Substitutions in a nanobody designed against a BrnT family toxin

The target was a BrnT family toxin from Pseudomonadota: MSFEEAKSVFLDERAKLIDDPDHSDDEERFVLLGLSRTLRLLVVCHCYRSEGNIIRIISARKASSHEAKSYP

The starting nanobody, numbered sequentially along its chain, was: QLQLVESGGGLVQAGGSLRLSCTASGRIIYAGWFRQGPGKEREFVARINWNGGSTYYADSVKGRFTISRDNAKNTLYLQMNSLKSEDTAVYYCAAPDIGSDSPDELDPSWGKGTRVTVSS

Computed backbone of the complex, before any changes:
Amino acid sequence: MSFEEAKSVFLDERAKLIDDPDHSDDEERFVLLGLSRTLRLLVVCHCYRSEGNIIRIISARKASSHEAKSYP
Amino acid sequence: QLQLVESGGGLVQAGGSLRLSCTASGRIIYAGWFRQGPGKEREFVARINWNGGSTYYADSVKGRFTISRDNAKNTLYLQMNSLKSEDTAVYYCAAPDIGSDSPDELDPSWGKGTRVTVSS
């Protein structure tokens, strides 16, 4: 899974933010469920850097069948 | 492909108010306002998250500035009250840019900026 494909999920107008920030590490973390530019449904874990100036991608993977059901 | 256009800047007396707008060409999940004053580095002003509307502000503007969002219009707002000369800056809106060169980061896509001048 390339970071370029994972980044493309941020343009999906139907993408769903499915998780709240984790409080354990002093950074806000989020999970985005959405379609990549190659039409794969991905789960992209990410956080803010520099007070929200930059999004850093932590991980990206294909959505499971269960997760796919929550995509609108 | 995401385009951001700011408006609403101008000259205002200290203690006055302005409302800035930023219109996006499509839906964005995250968005924020930043500013660059004369001779200073660009600094964070405010951010709004999609996931429940949580808002975050720089300490220097808390209680005076309010960020908000109109999802039907793909528009981000910054209401600026009780303006001070220190608020003089070019104000930019920003959102993640998938075309950034960073391998694991989305640098923001920026608007061209709108100038706010606060006279004493």
């Amino acid at each position: 899974m390339s970071f370029e494909e994972a980044k493309s999920v941020f343009l999906d107008e139907r993408a769903k933010l499915i998780d709240d920030p984790d409080h354990s590490d002093d950074e806000e973390r989020f999970v985005l469920l959405g379609l990549s530019r190659t039409l794969r449904l991905l789960v992209v874990c990410h956080c803010y850097r520099s007070e929200g100036n930059i999004i850093r991608i932590i991980s990206a993977r294909k959505a499971s069948s269960h997760e796919a059901k929550s995509y609108p | 492909q995401l385009q951001l256009v700011e408006s609403g800047g101008g000259l205002v007396q200290a203690g006055g108010s302005l409302r800035l707008s930023c219109t996006a060409s499509g839906r964005i999940i995250y968005a924020g306002w930043f500013r660059q004053g004369p001779g200073k580095e660009r600094e964070f002003v405010a951010r709004i998250n999609w996931n429940g509307g949580s808002t975050y502000y720089a300490d220097s503007v808390k209680g005076r500035f309010t960020i908000s969002r109109d999802n039907a219009k793909n528009t981000l707002y910054l209401q600026m009250n009780s303006l001070k000369s220190e608020d003089t800056a070019v104000y930019y809106c920003a959102a993640p840019d998938i075309g950034s060169d960073s391998p694991d980061e989305l640098d923001p896509s920026w608007g061209k900026g709108t100038r706010v001048t606060v006279s004493s």

Every statement here about binding came from a prediction, and structures and outcomes alike were computed rather than measured.

We began with Arg47→His and Pro108→Val in the binder. Arg47 had formed a salt bridge with target Glu28 and leaned on Tyr48, while Pro108 had touched target Asn53. The variant's predicted interaction gained strength over the starting design, and both substitutions were carried forward. The pose shifted, and His47 met target Leu17. Val108 lay against target Tyr48, Asn53, Ile54 and Ile55 and made a backbone hydrogen bond with Asn53. Valine has the backbone NH that proline lacks, which may have helped, though this pair could not apportion the credit.

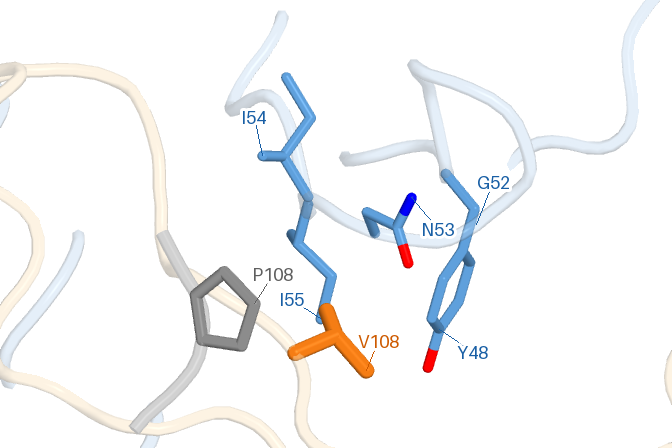
Pro108→Val beside target Tyr48 and Gly52 to Ile55, with the old side chain gray, the new one orange and target residues blue. These views use one predicted model apiece and draw its polar contacts as dashes; the text goes by what most predictions agree on, which may be fewer bonds.

Next came Arg27→Glu with Ser100→Glu. Arg27 had made a salt bridge to target Glu13, and Ser100 had only grazed target Lys7. The thing to know about this pair is that it greatly weakened the predicted interaction. Glu100 found no lasting partner, and Glu27 sat near target Glu13, so an attraction had probably become a repulsion.

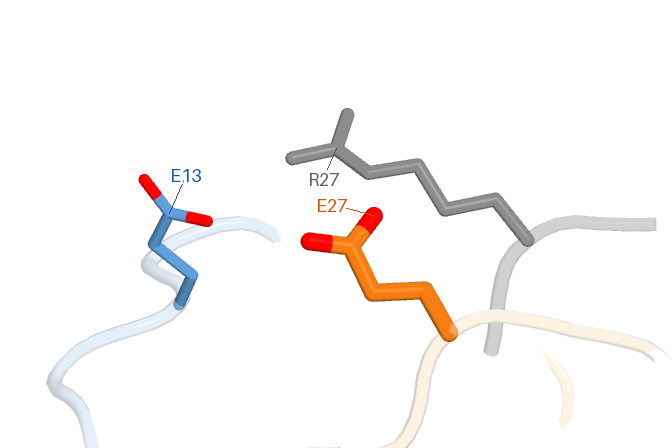
Arg27→Glu beside target Glu13.

Tyr56→Phe was then combined with Val108→Trp. Tyr56 had rested on target Leu17, Ile18 and Asp19, hydrogen bonding to the aspartate, and Val108 had adjoined the target strand at Asn53. Predicted binding worsened sharply against the best design so far. The binder could not be placed reliably, so crowding by tryptophan and loss of the tyrosine hydroxyl remained guesses at the cause.

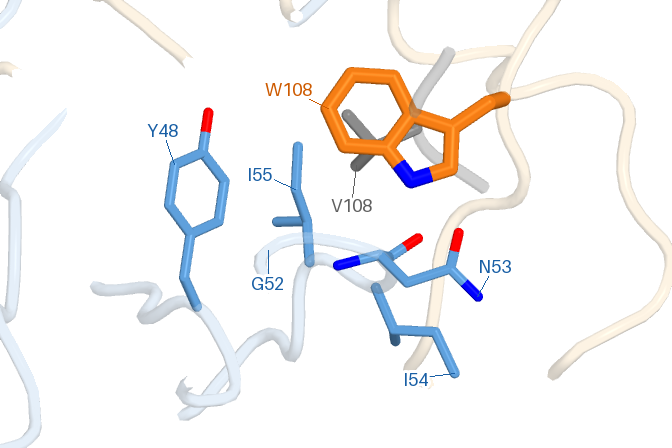
Val108→Trp with target Tyr48, Asn53 and Ile55.

Another variant joined Asn49→Phe to Tyr56→Val. Asn49 had hydrogen bonded to the backbone of target Ala15, and Tyr56 to target Asp19. When binding was modelled, the result was a large loss relative to the best design so far. No trustworthy pose emerged, leaving no contacts to explain it.

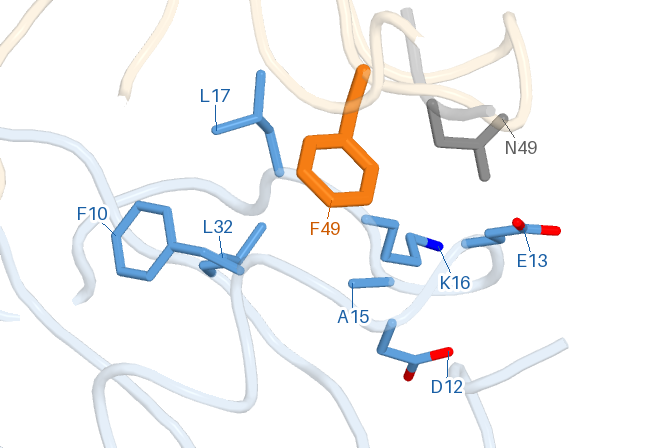
Asn49→Phe with target Glu13, Ala15 and Leu17.

Asn49→Val, made alone, replaced the same hydrogen bond partner of target Ala15. It left the nanobody a stronger predicted binder and was kept. Val49 nestled against target Glu13, Ala15 and Leu17, and binder Ser100 gained a backbone hydrogen bond to target Lys7. A compact nonpolar side chain apparently served this partly greasy patch better than an amide did.

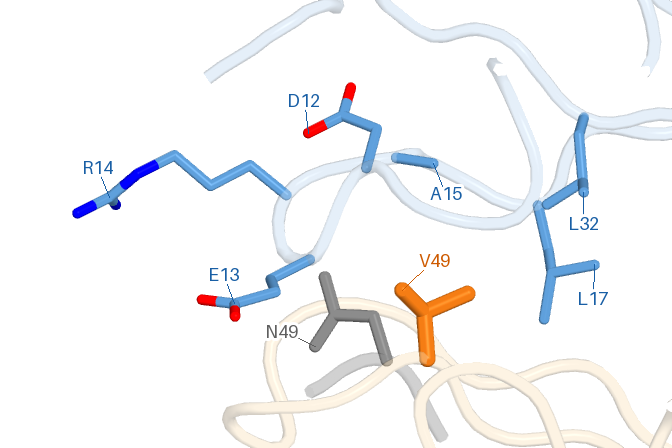
Asn49→Val among target Glu13, Ala15 and Leu17.

Val108→Pro restored the original residue where valine had paired with the backbone of target Asn53. The predicted interaction lost a great deal of strength against the best design so far. Proline still touched target Tyr48, Asn53, Ile54 and Ile55, but the backbone hydrogen bond was gone. This variant isolated position 108, and it suggested that the bond, which proline cannot donate, was much of valine's value.

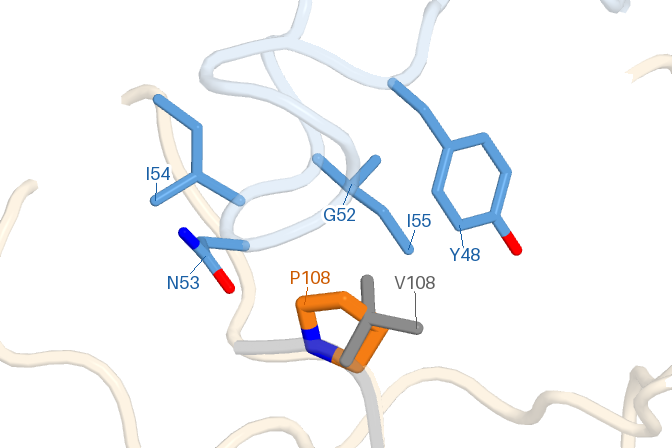
Val108→Pro beside target Tyr48, Asn53 and Ile55.

Then came Tyr56→Gln and Pro96→Phe. Tyr56 had contacted target Leu17 and Asp19, and Pro96 had sat on target Ile55. Together these substitutions weakened the predicted interaction. Phe96 reached target Phe10 as well as Ile55, but Gln56 kept only Leu17. Losing the hydrogen bond to Asp19 may have outweighed the added packing.

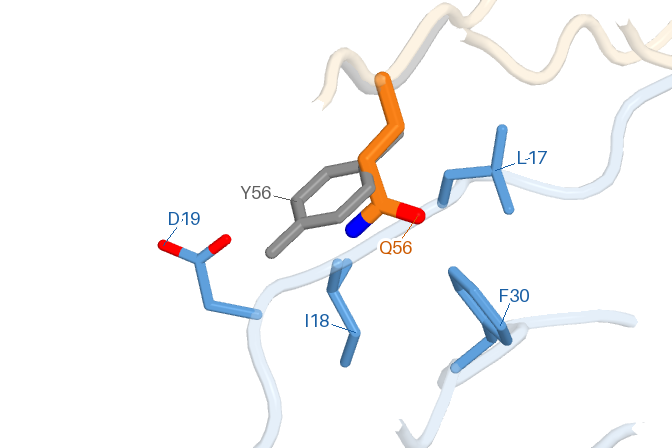
Tyr56→Gln near target Leu17 and Asp19.

Ile98→Gly and Val108→Thr changed a residue that touched target Leu11 and one that lay between target Tyr48 and the Asn53 strand. Modelled binding worsened greatly. Gly98 had no stable contact. Thr108 kept the backbone pairing and added hydrogen bonds to the backbone of target Gly52 and Asn53, but lost Tyr48 and Ile54. The new polar bonds seemingly could not repay the nonpolar contact lost across both sites.

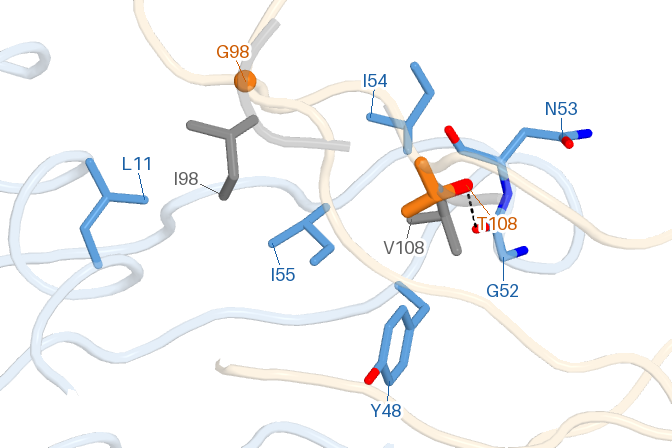
Val108→Thr and Ile98→Gly with target Leu11, Tyr48 and Asn53.

We turned to Asp104→His and Glu105→Tyr. Asp104 had touched target Phe3 and Arg56 and paired with the backbone of Ile57, while Glu105 had touched target Ile54 and formed a salt bridge with Arg56. For predicted binding, the result was a gain over the best design so far, and both were carried forward. Yet His104 merely brushed Phe3, and Tyr105 rested only on Ile54. These contacts did not explain the gain.

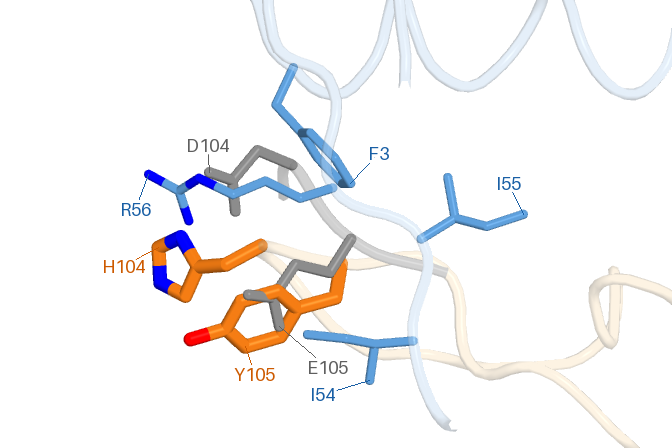
Asp104→His and Glu105→Tyr near target Phe3, Ile54 and Arg56.

Ser54→Arg replaced a serine that lay against target Lys16 and hydrogen bonded to the backbone of Leu17. It left the nanobody a far weaker predicted binder. Arg54 touched target Lys16 and Pro72, but the hydrogen bond was lost, and setting a positive charge beside the lysine probably added to the cost.

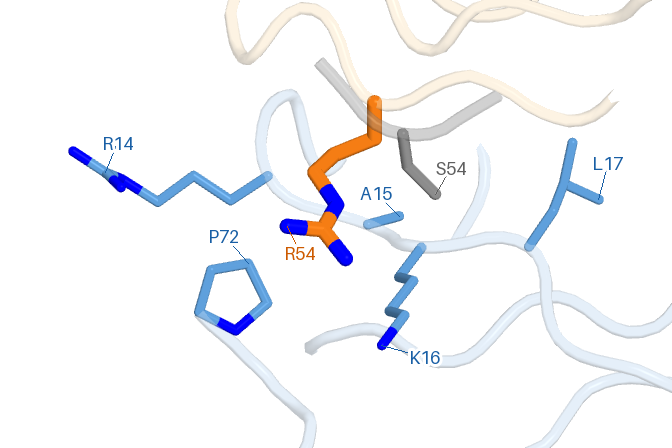
Ser54→Arg near target Lys16, Leu17 and Pro72.

His47→Trp came with Leu106→Tyr. His47 had by now contacted target Leu17, Phe30 and Tyr48, hydrogen bonding to the tyrosine, and Leu106 had fitted against target Lys7, Phe10 and Ile55. The predicted interaction lost much strength against the best design so far. Trp47 exchanged Tyr48 for Ile55. Tyr106 bonded to the Lys7 backbone and kept its backbone pairing with Ile55, but no longer packed against that residue. Either larger ring may have spoiled a close fit.

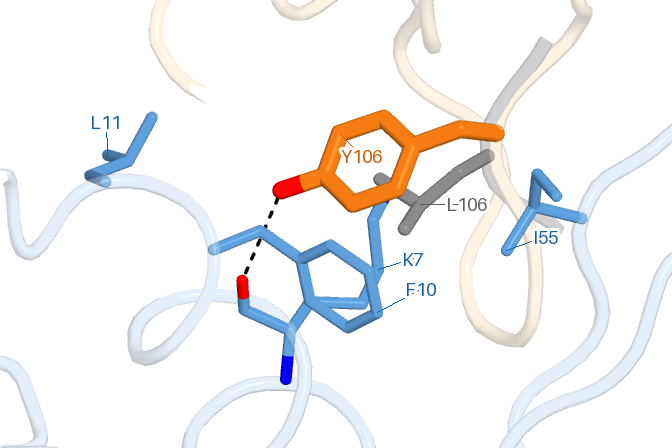
Leu106→Tyr among target Lys7, Phe10 and Ile55.

Val49→Trp and Gly52→Glu followed. Val49 had touched target Glu13, Ala15 and Leu17, and the binder's Gly52 had just reached Glu13. The point about this pair is that it severely weakened the predicted interaction. Without a dependable pose, we could only suspect excess bulk at 49 or an unwelcome negative charge near Glu13.

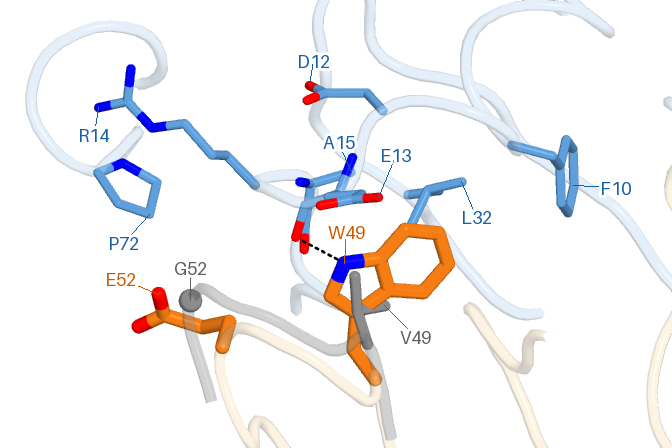
Binder Val49→Trp and Gly52→Glu near target Asp12, Glu13 and Ala15.

Ile29→Leu altered a side chain lying on target Leu11 and Glu13. Predicted binding worsened. Leu29 retained Leu11 but lost Glu13. Because the two side chains are isomers, the position of the branch probably mattered here.

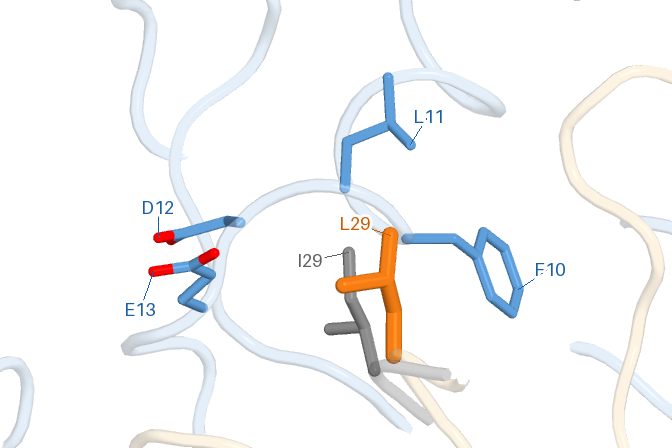
Ile29→Leu beside target Leu11 and Glu13.

Asn51→Ser was paired with Ser102→Pro. Asn51 had touched target Glu13, and Ser102 had skimmed target Phe3, Glu4 and Lys7. Modelled binding came out about level with the best design so far, and neither was adopted. Ser51 hydrogen bonded to Glu13, while Pro102 stayed peripheral. Target Lys7 gained a salt bridge with binder Asp101 but lost its bond to Ser100, so the changes may have cancelled.

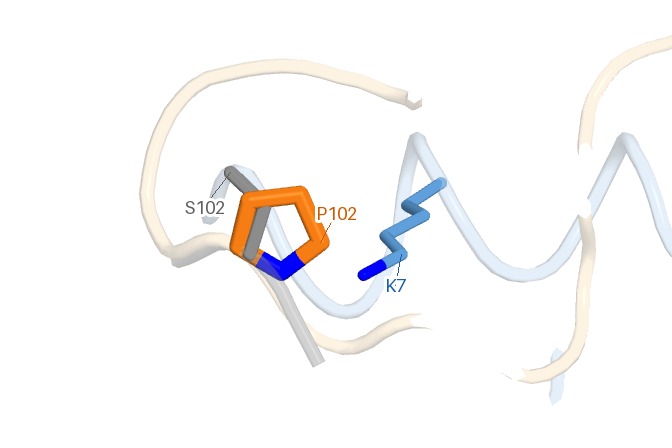
Ser102→Pro near target Lys7.

Next were Ile29→Asn and Leu106→His. Ile29 had covered target Leu11 and Glu13, and Leu106 had met target Lys7, Phe10 and Ile55. The pair left the nanobody a weaker predicted binder. Asn29 hydrogen bonded to the backbone of target Phe10 and Asp12 but left Leu11. His106 kept the backbone bond to Ile55 and, as tyrosine had, lost the packing there. Aliphatic contact seemed hard to replace at one or both sites.

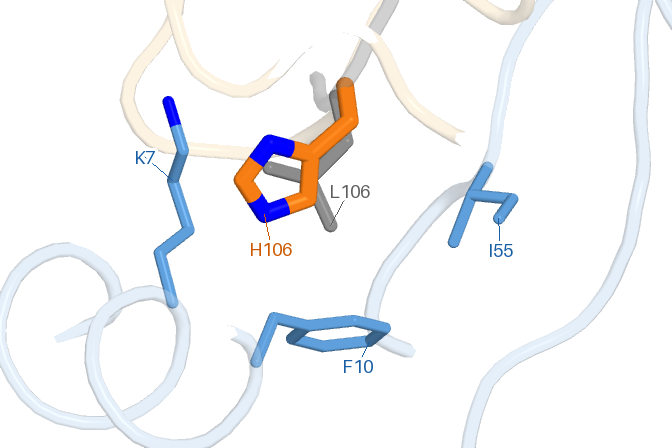
Leu106→His among target Lys7, Phe10 and Ile55.

Tyr105→Val shortened a residue resting on target Ile54. The predicted interaction roughly kept the strength of the best design so far, and tyrosine stayed. Valine also touched Ile54, suggesting that the aromatic ring was dispensable.

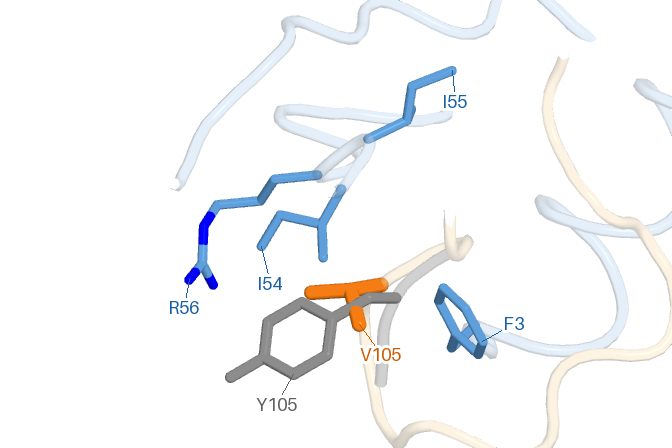
Tyr105→Val near target Ile54 and Arg56.

Thr55→Met changed a residue in only glancing contact with target Leu17. It left the predicted interaction essentially alone and was not kept. Methionine touched Leu17 just as lightly, so this side chain probably contributed little.

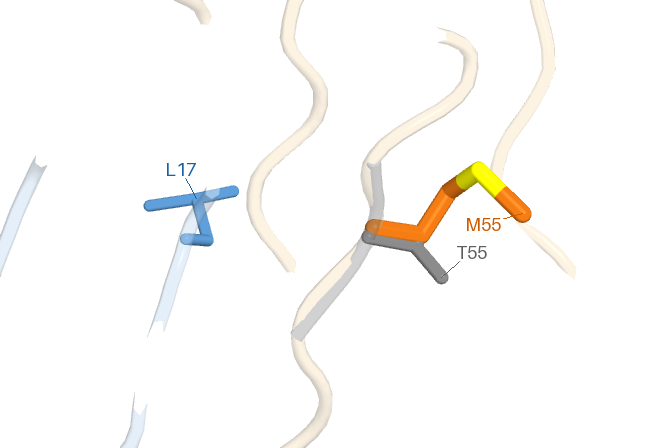
Thr55→Met beside target Leu17.

Thr55→Ser was tried with Val108→Leu. Thr55 had grazed target Leu17, and Val108 had met target Tyr48 and Asn53 to Ile55. Predicted binding worsened greatly. Both new residues kept their predecessors' partners, but elsewhere binder Tyr30, Phe44 and Val49 lost target Leu32, Glu28 and Glu13, respectively. The longer leucine may have nudged the binder out of place, although it was not tested alone.

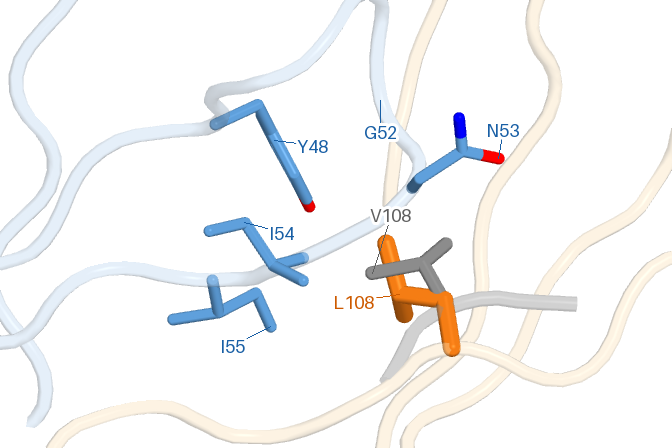
Val108→Leu beside target Tyr48, Asn53 and Ile55.

Val49→Tyr and Pro96→Val changed the valine on target Glu13, Ala15 and Leu17 and the proline on target Ile55. In computed binding, the result was a loss relative to the best design so far. Val96 kept Ile55, and Tyr49 hydrogen bonded to the backbone of target Val9, Phe10 and Asp12. However, binder Arg27 lost its salt bridge and Ile29 lost its packing, so the ring may have made room at its neighbours' expense.

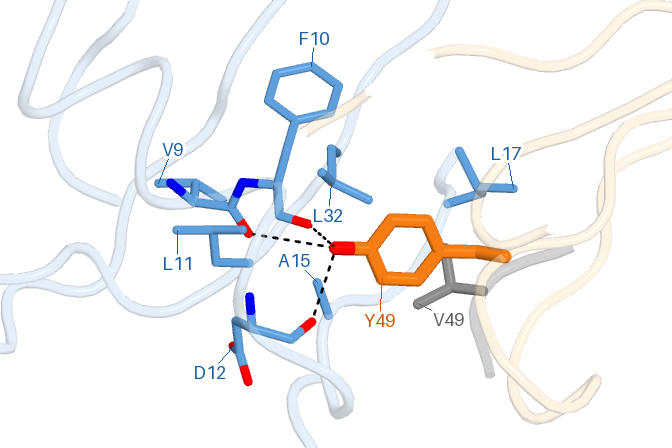
Val49→Tyr among target Val9, Phe10, Asp12 and Leu17.

The best design overall carried Arg47→His, Asn49→Val, Asp104→His, Glu105→Tyr and Pro108→Val, and it was predicted to bind far better than the start. Its sequence was: QLQLVESGGGLVQAGGSLRLSCTASGRIIYAGWFRQGPGKEREFVAHIVWNGGSTYYADSVKGRFTISRDNAKNTLYLQMNSLKSEDTAVYYCAAPDIGSDSPHYLDVSWGKGTRVTVSS

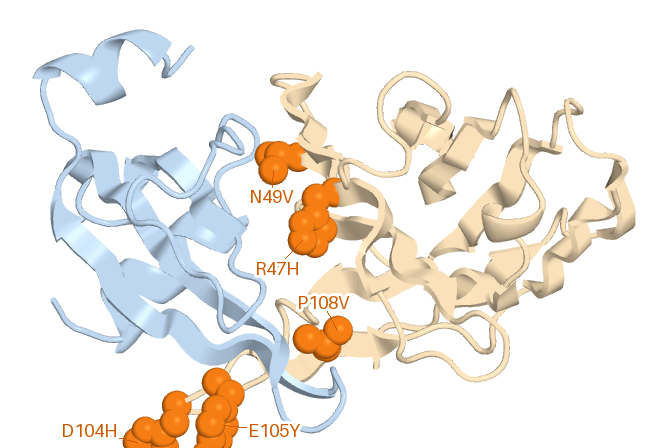
The whole final complex, with the target pale blue, the binder pale orange and the side chains that differ from the start as orange spheres.

So what did this target want? The predictions favored backbone pairing with its strand from Asn53 to Ile55, supported by closely fitting aliphatic side chains at binder positions 106 and 108. Valine beat proline at 108, and variants carrying threonine, leucine or tryptophan there, or a ring in place of Leu106, all fared worse, though each included a second substitution.

Along target Leu11 to Asp19, the predictions favored a compact valine at binder position 49, isoleucine at 29 and a small hydrogen-bonding serine at 54. Paired substitutions also supported, less directly, keeping binder Arg27 opposite target Glu13, His47 bonded to Tyr48, Tyr56 bonded to Asp19 and Ile98 on Leu11. Binder Tyr30 contacted target Phe10, Leu17, Leu32 and His46 but was never varied, while positions 51, 55, 102 and 105 each tolerated some change. The predictions argued against like charges near target Glu13 or Lys16, bulky rings at binder position 49, and giving up nonpolar contact for extra hydrogen bonds.